# Nanobody variants against a PadR family regulator

An aspartate sits among tyrosines and arginines on a helix of the target, a transcription regulator PadR N-terminal domain-containing protein from Actinomycetes. This helix and the neighboring strands form most of the site the nanobody covers. All structures and binding effects here are computed, with no experimental measurement behind them.

Target sequence: MREPTYFILAALQDKPRHGYAIMARVAELSRQRVTLATGTLYQALDRLAREHLIEVVRDEVVNGRARRHYALTPEGRQALRAEAVRMAEAARVVLRARPA

Starting nanobody: EVQLVESGGGLVQPGGSLRLSCAASGFTFSPYDFIHWVRRAPGKGEELVARITLFTGYTYYADSVKGRFTISADISKNTAYLQMNSLRVEDTAVYYCAREDYDDSDPDTGDISLHWGQGTLVTVSS

This is the structural model for those sequences.
């Protein structure tokens, strides 16, 4: 899983968010290591929805503007948790390695 | 000077079919474009009917049209389409094509501005 994808899924753990809120949360959670341009964010969200890791939960037109919120699916929540476990195990290889 | 031009509307009997077209004029579609079909029935608000991401082909449909309508695009022709089958009287509306403008969004609500076409009338007569 790519680092931006990980933080997008993490940004949706607690509640549904619209794109600008996702972008801000990703920057916060990654301590500014991951900052997404608007177009890059919406491409990533479209791909994740196609993969069924997130879903659109509020998709309407209001006052001539598109309104769209995203939520983590059960499959996305499982993928996020699996990746977090794998990264913790990978970090253990370096941080807790012992001399031979 | 982005213009979207809808065509293919008209009068059709219930159970009939129509194919709407949305052609870009004055620009070319980008792989990152999201194209919407939105309809407005007399005395009603706007209803998002379908949306497509042009290069991935990912689609969304309103529950009211699932299984009957199909959105598609031909990027080489700079055109998106809405195939409407099994038409019902309730589908009578002006149908608009619209393109997302990501850079003109409301930061409080996340609402995304749309660049609208002029619309094409679909009438389904009982």
């Amino acid at each position: 899983m790519r680092e931006p994808t990980y933080f997008i899924l993490a940004a949706l753990q607690d509640k549904p968010r619209h794109g600008y809120a996702i972008m801000a949360r990703v920057a916060e959670l990654s301590r500014q290591r991951v900052t997404l341009a608007t177009g890059t964010l919406y491409q990533a969200l479209d791909r994740l929805a196609r993969e069924h890791l997130i879903e659109v939960v509020r998709d309407e037109v209001v006052n001539g503007r598109a309104r769209r919120h995203y939520a983590l699916t059960p499959e996305g929540r499982q993928a996020l948790r699996a990746e977090a476990v794998r990264m913790a195990e990978a970090a253990r290889v370096v941080l807790r390695a012992r001399p031979a | 000077e982005v213009q979207l031009v809808e065509s293919g509307g008209g009068l059709v009997q219930p159970g009939g079919s129509l194919r709407l077209s949305c052609a870009a004029s004055g620009f070319t579609f980008s792989p990152y474009d999201f194209i919407h079909w939105v309809r407005r029935a007399p005395g009603k608000g706007e209803e998002l009917v379908a949306r497509i991401t042009l290069f991935t082909g990912y689609t969304y449909y309103a529950d009211s049209v699932k299984g009957r309508f199909t959105i598609s695009a031909d990027i080489s022709k700079n055109t998106a389409y809405l195939q409407m089958n099994s038409l019902r009287v309730e589908d009578t509306a002006v149908y608009y094509c619209a393109r997302e403008d990501y850079d003109d969004s409301d930061p409080d609500t996340g609402d995304i501005s749309l660049h609208w076409g002029q619309g094409t009338l679909v009438t389904v007569s009982s």

Numbering is sequential along each chain, without an antibody scheme. At the start, the binder's CDR2 meets that aspartate, target D46, while CDR3 reaches across target Y42, R65 and R67, and the framework covers target V61. Each candidate is built on the best design so far, called the template.

## 1. Y32->K

The CDR1 replacement Y32->K is expected to help. The tyrosine lies against target Q43, which the lysine only grazes, and binder F34 shifts its packing from target D46 to R68. That rearrangement may matter more than the lysine's own contact. K32 joins the template.

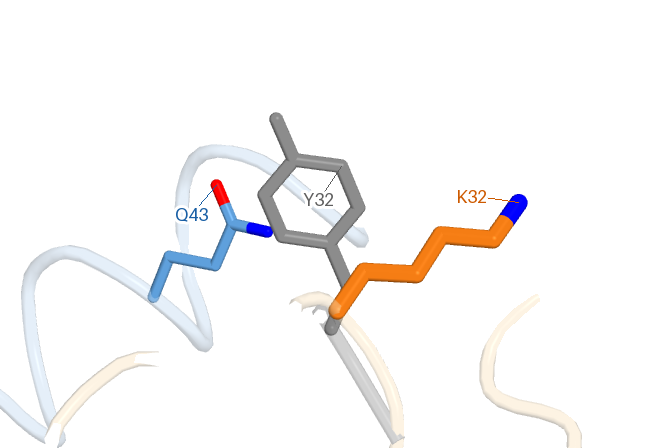
Y32->K beside target Q43, with the old side chain gray, the new one orange and target residues blue. Each close-up shows one of several predicted models, with close polar atoms joined by dashes; the text follows the consensus of the predictions, so the two can differ.

## 2. Y102->S/D103->H/I112->M

In CDR3, Y102->S/D103->H/I112->M is predicted to be strongly deleterious, and no reliable pose emerges. In the template, Y102 covers target T38, G39 and Y42, D103 hydrogen-bonds to target T38, and I112 also rests on target Y42. Serine cannot cover what an aromatic ring does, though any of the replacements could be responsible.

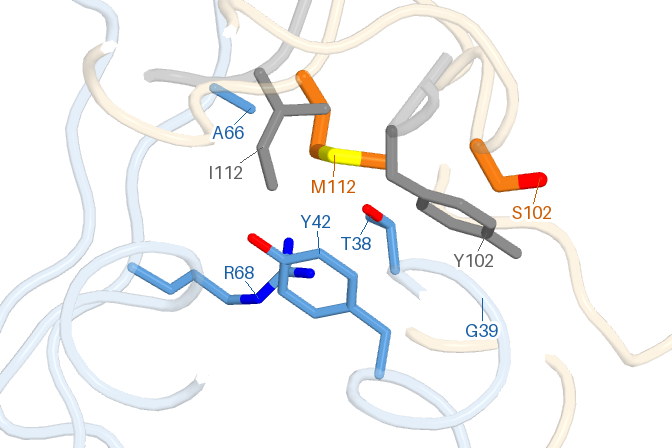
I112->M and Y102->S with target T38, G39, Y42, A66 and R68.

## 3. P31->D/F55->S/S113->N

Spanning all three CDRs, P31->D/F55->S/S113->N is far inferior by the score. The binder cannot be placed with confidence. Template P31 and F55 have no steady partners, while S113 hydrogen-bonds to target R65, so the old contacts explain little of so large a drop.

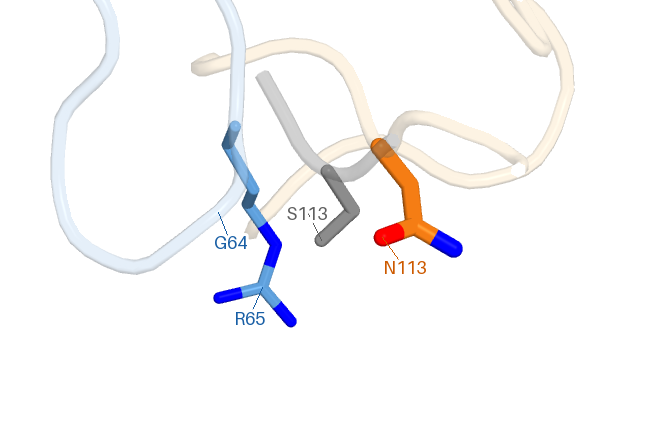
S113->N near target G64 and R65.

## 4. T53->R/D103->S/D108->S

T53->R/D103->S/D108->S is expected to hurt badly. In CDR2, arginine trades threonine's hydrogen bond to target D46 for a salt bridge, but sits near the like charge of target R50, and binder T56 loses its hold on D46. Crowding and repulsion plausibly outweigh the new pairing. The CDR3 replacements, which drop the hydrogen bond from binder D103 to target T38, may contribute.

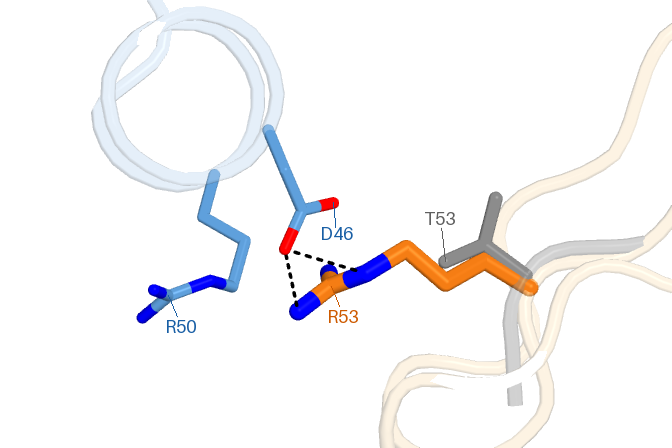
T53->R with target D46 and R50, the old binder laid onto the new pose.

## 5. T56->V/S105->K/D106->E

A large loss is predicted for T56->V/S105->K/D106->E, which has no dependable pose. Valine keeps the shape of binder T56 but lacks the hydroxyl that bonds to target D46. Binder S105 and D106 only brush target R65, although a lysine so near that arginine could be repelled.

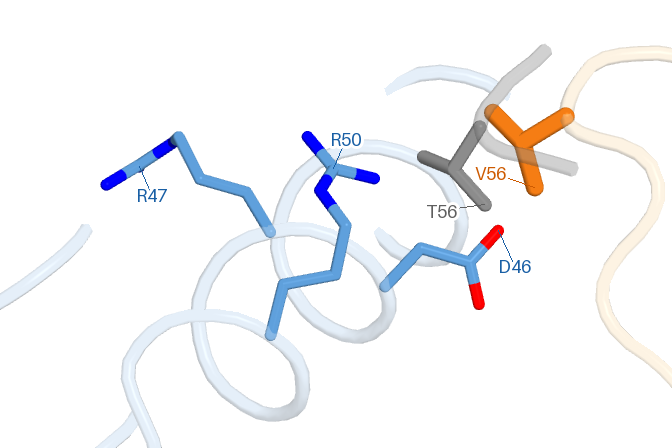
T56->V among target D46, R47 and R50.

## 6. R51->W/T53->R/E100->W

R51->W/T53->R/E100->W is predicted to be highly deleterious, leaving the binding mode unresolved. Template R51 in CDR2 forms a salt bridge with target D59, as E100 in CDR3 does with target R68. Bulky, neutral tryptophans can supply neither, and the binder also gives up the T53 hydroxyl at target D46.

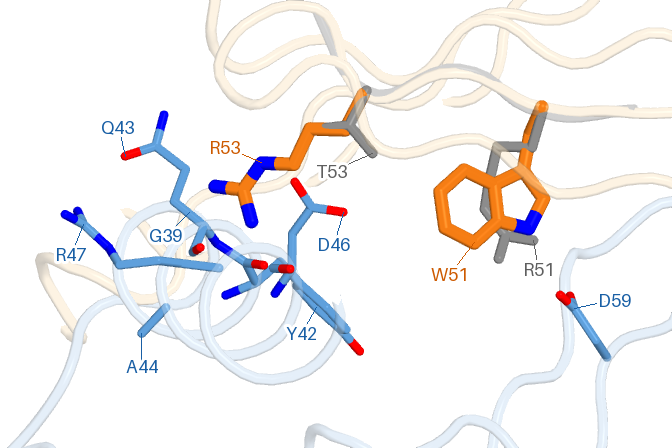
R51->W and T53->R laid onto the template's pose, with target residues including Y42, D46 and D59.

## 7. P107->I/S113->L/L114->V

By the score, the CDR3 candidate P107->I/S113->L/L114->V is much inferior. Its placement is uncertain, so only the old contacts offer clues. Binder P107 lies on target Y20, S113 bonds to target R65, and L114 nestles against target V61, R65 and A66. The replacements may disturb any of these fits.

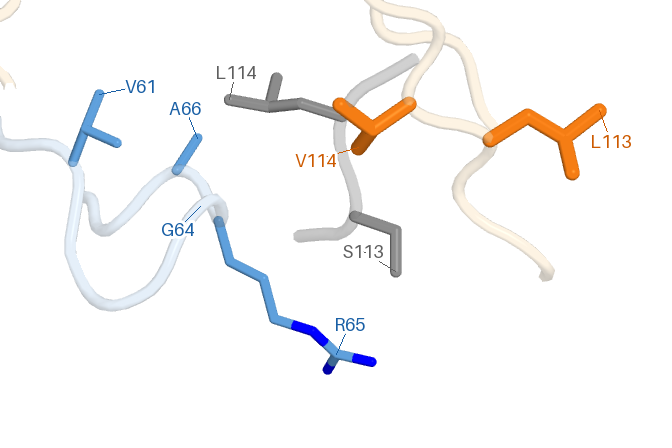
L114->V and S113->L laid onto the template's pose, with target V61, G64, R65 and A66.

## 8. T56->S/Y58->R/S113->A

T56->S/Y58->R/S113->A is predicted to be beneficial. In CDR2, R58 keeps the tyrosine's packing against target A49 and R50 and adds a salt bridge to target D46. Binder S56 retains a hydrogen bond to D46 but loses packing, and A113 cannot make serine's bond to target R65. The salt bridge may outweigh those losses, though it is not tested alone. All three replacements carry forward.

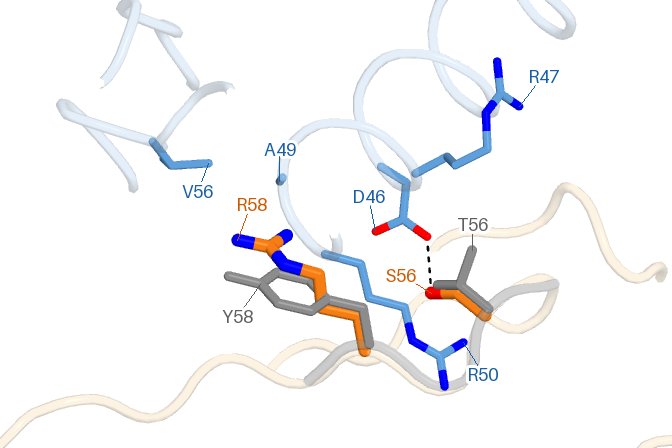
Y58->R and T56->S with target residues including D46, A49 and R50.

## 9. P31->S/S56->T/A113->S

P31->S/S56->T/A113->S is superior by the score and becomes the template. The restored T56 packs against target D46 and R50 and adds backbone hydrogen bonds with both, while S113 regains its bond to target R65. Binder F55 settles onto target Q43 and R47. In CDR1, S31 skims Q43 just as proline does, so the restored residues offer the clearer explanation, but their shares cannot be separated.

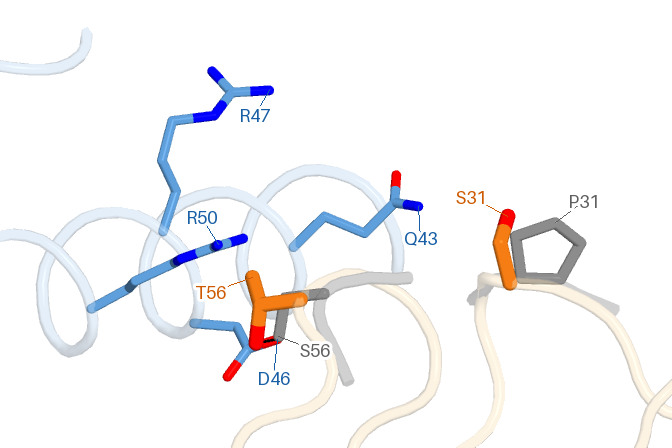
S56->T and P31->S with target Q43, D46, R47 and R50.

## 10. L114->V

On its own, L114->V is expected to hurt severely, and no credible complex forms. The shorter, beta-branched valine probably cannot fill the space that leucine occupies against target V61, R65 and A66. This replacement could also be enough to explain candidate 7.

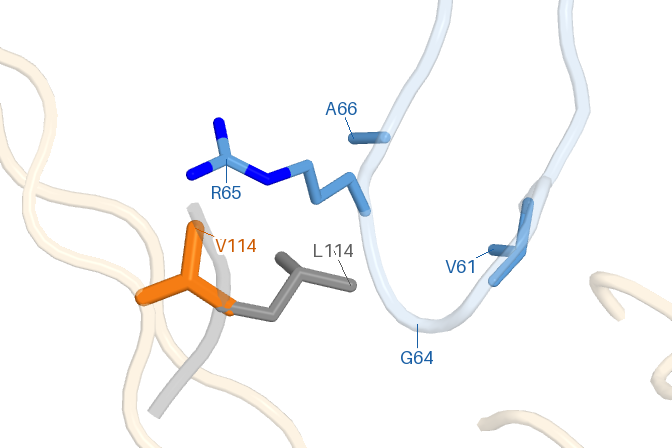
L114->V laid onto the template's pose, beside target V61, G64, R65 and A66.

## 11. D111->N

D111->N in CDR3 is predicted to be strongly deleterious. The aspartate makes a salt bridge with target R67 and a backbone hydrogen bond with target R65, whereas asparagine merely rests against R65. The side chains are nearly the same size, which points to the negative charge as the useful feature.

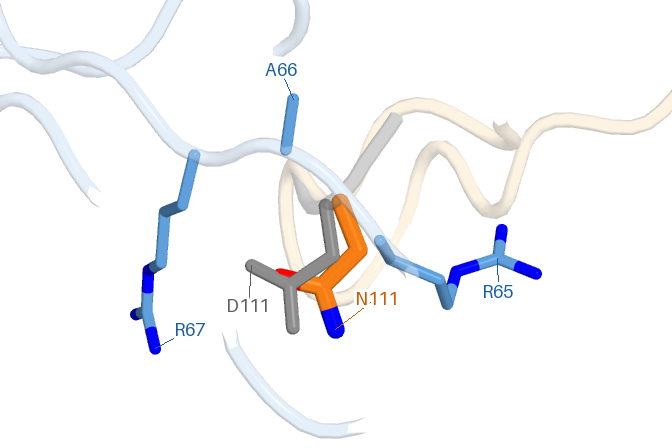
D111->N with target R65, A66 and R67.

## 12. I112->M

The single replacement I112->M is far inferior by the score, with no trustworthy pose. Template I112 presses on target Y42 and pairs its backbone with that of target A66. Beta-branched isoleucine favors an extended backbone, so flexible methionine may support this pairing poorly despite being hydrophobic too.

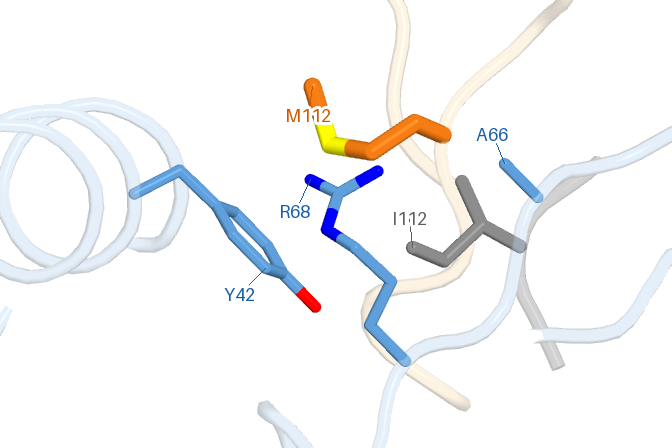
I112->M with target Y42, A66 and R68.

## 13. D108->Y

D108->Y in CDR3 is expected to hurt greatly. Local contacts do not explain this: aspartate hardly reaches target H18, and tyrosine only grazes target Y20. Elsewhere, despite some new contacts, binder F34 leaves target Y42 and binder T53 leaves target D46, suggesting an unfavorable shift of the whole pose.

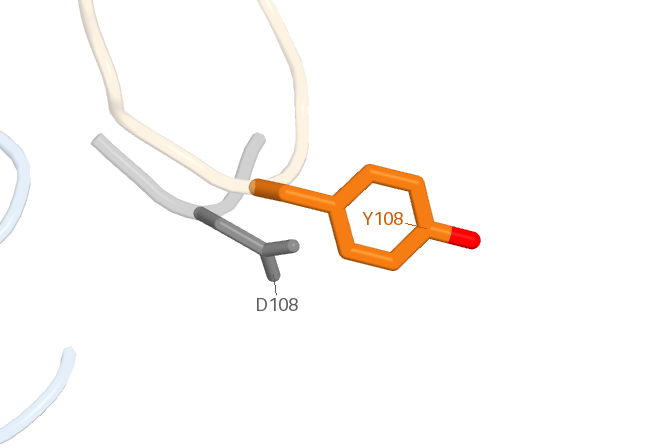
D108->Y, the old binder laid onto the new pose, with no target residue close enough to draw.

## 14. F34->M

For F34->M in CDR1, the prediction is strongly deleterious. Methionine keeps the contact with target R68 but loses target Y42, and binder F55 and L48 also shed packing. A broad aromatic ring seems better suited to spanning the target's tyrosine and arginine.

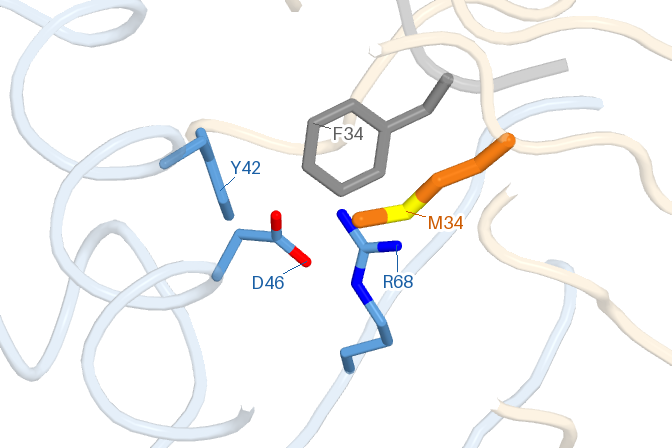
F34->M with target Y42, D46 and R68.

## 15. T53->H/S105->Y/S113->Q

T53->H/S105->Y/S113->Q scores as much inferior and cannot be positioned reliably. Each replacement enlarges a small hydroxyl side chain. Template T53 bonds to target D46 and S113 to target R65, and larger groups may not fit those close pairings.

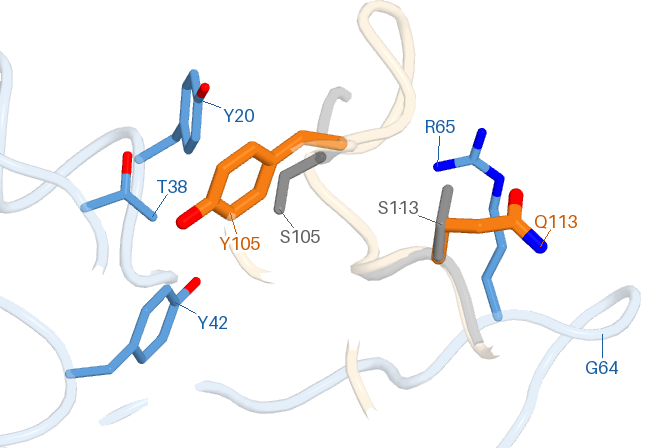
S105->Y and S113->Q laid onto the template's pose, with target Y20, T38, Y42, G64 and R65.

## 16. F34->Y/D106->N/I112->R

F34->Y/D106->N/I112->R is expected to hurt badly, and its pose is undetermined. Template F34 and I112 both lean on target Y42, while D106 has only a glancing contact with target R65. Adding a hydroxyl and a positive charge to this nonpolar packing, close to target R68, is a plausible cause.

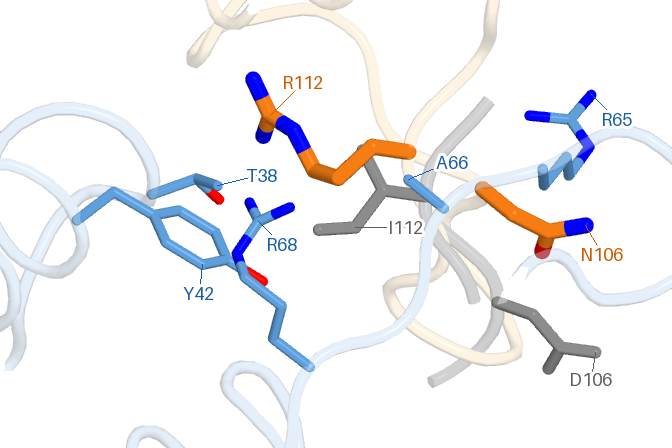
I112->R and D106->N with target T38, Y42, R65, A66 and R68.

## 17. F34->S/R58->Y/T109->S

Against the template, F34->S/R58->Y/T109->S is far inferior by the score. Binder S34 reaches neither target Y42 nor R68, and Y58 keeps its packing but forfeits the salt bridge to target D46. A new backbone hydrogen bond between S109 in CDR3 and target H18 apparently cannot compensate.

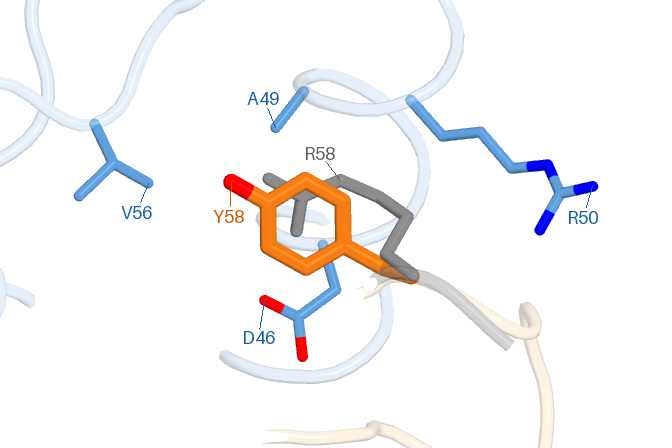
R58->Y with target residues including D46, A49 and R50.

## 18. R51->K/T56->S/Y102->F

R51->K/T56->S/Y102->F is predicted to be highly deleterious. Binder K51 still pairs with target D59, but S56 keeps only its hydrogen bond to target D46, F102 loses target G39, and R58 slips off target R50. Small losses may add up. Serine at 56 also appears in the favorable candidate 8, so it cannot simply take the blame.

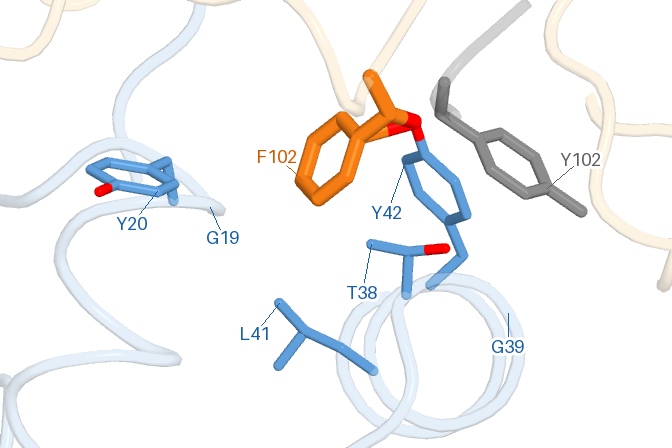
Y102->F with target residues including Y20, T38, G39 and Y42.

## The best design

Candidate 9 is the best overall, differing from the start by P31->S/Y32->K/Y58->R. It is far superior to the start by the score, and its interface is predicted with moderate confidence.

Final sequence: EVQLVESGGGLVQPGGSLRLSCAASGFTFSSKDFIHWVRRAPGKGEELVARITLFTGRTYYADSVKGRFTISADISKNTAYLQMNSLRVEDTAVYYCAREDYDDSDPDTGDISLHWGQGTLVTVSS

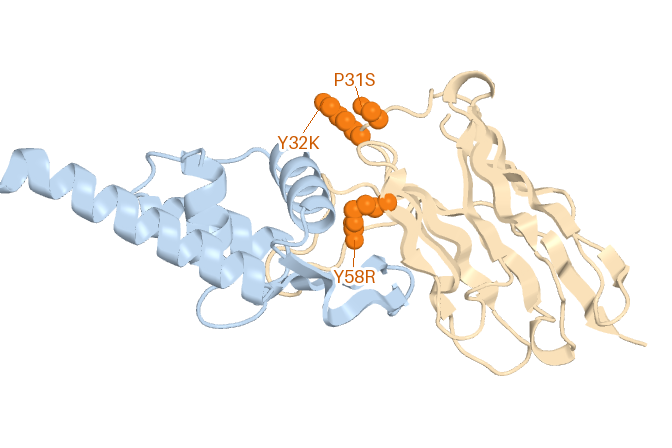
The final complex, with the target pale blue, the binder pale orange and side chains that differ from the start as orange spheres.

## What this target wants from a binder

Around target D46, the predictions favor threonines at binder positions 53 and 56 and an arginine at 58, which packs along the helix while pairing with the acid. This evidence comes from combined replacements, as does the case for keeping binder Y102, S113, and the R51 and E100 salt bridges.

Single replacements give firmer guidance. The predictions favor phenylalanine at binder position 34 and isoleucine at 112 against target Y42, leucine at 114 against target V61, and a negative charge at 111 facing target R67. They also prefer lysine to tyrosine at binder position 32.

They disfavor neutralizing binder D111, placing tyrosine at 108 and, less certainly, putting bulky residues at 53. Even conservative hydrophobic swaps at 34, 112 and 114 carry large predicted costs, so side-chain shape appears to matter there as much as hydrophobicity.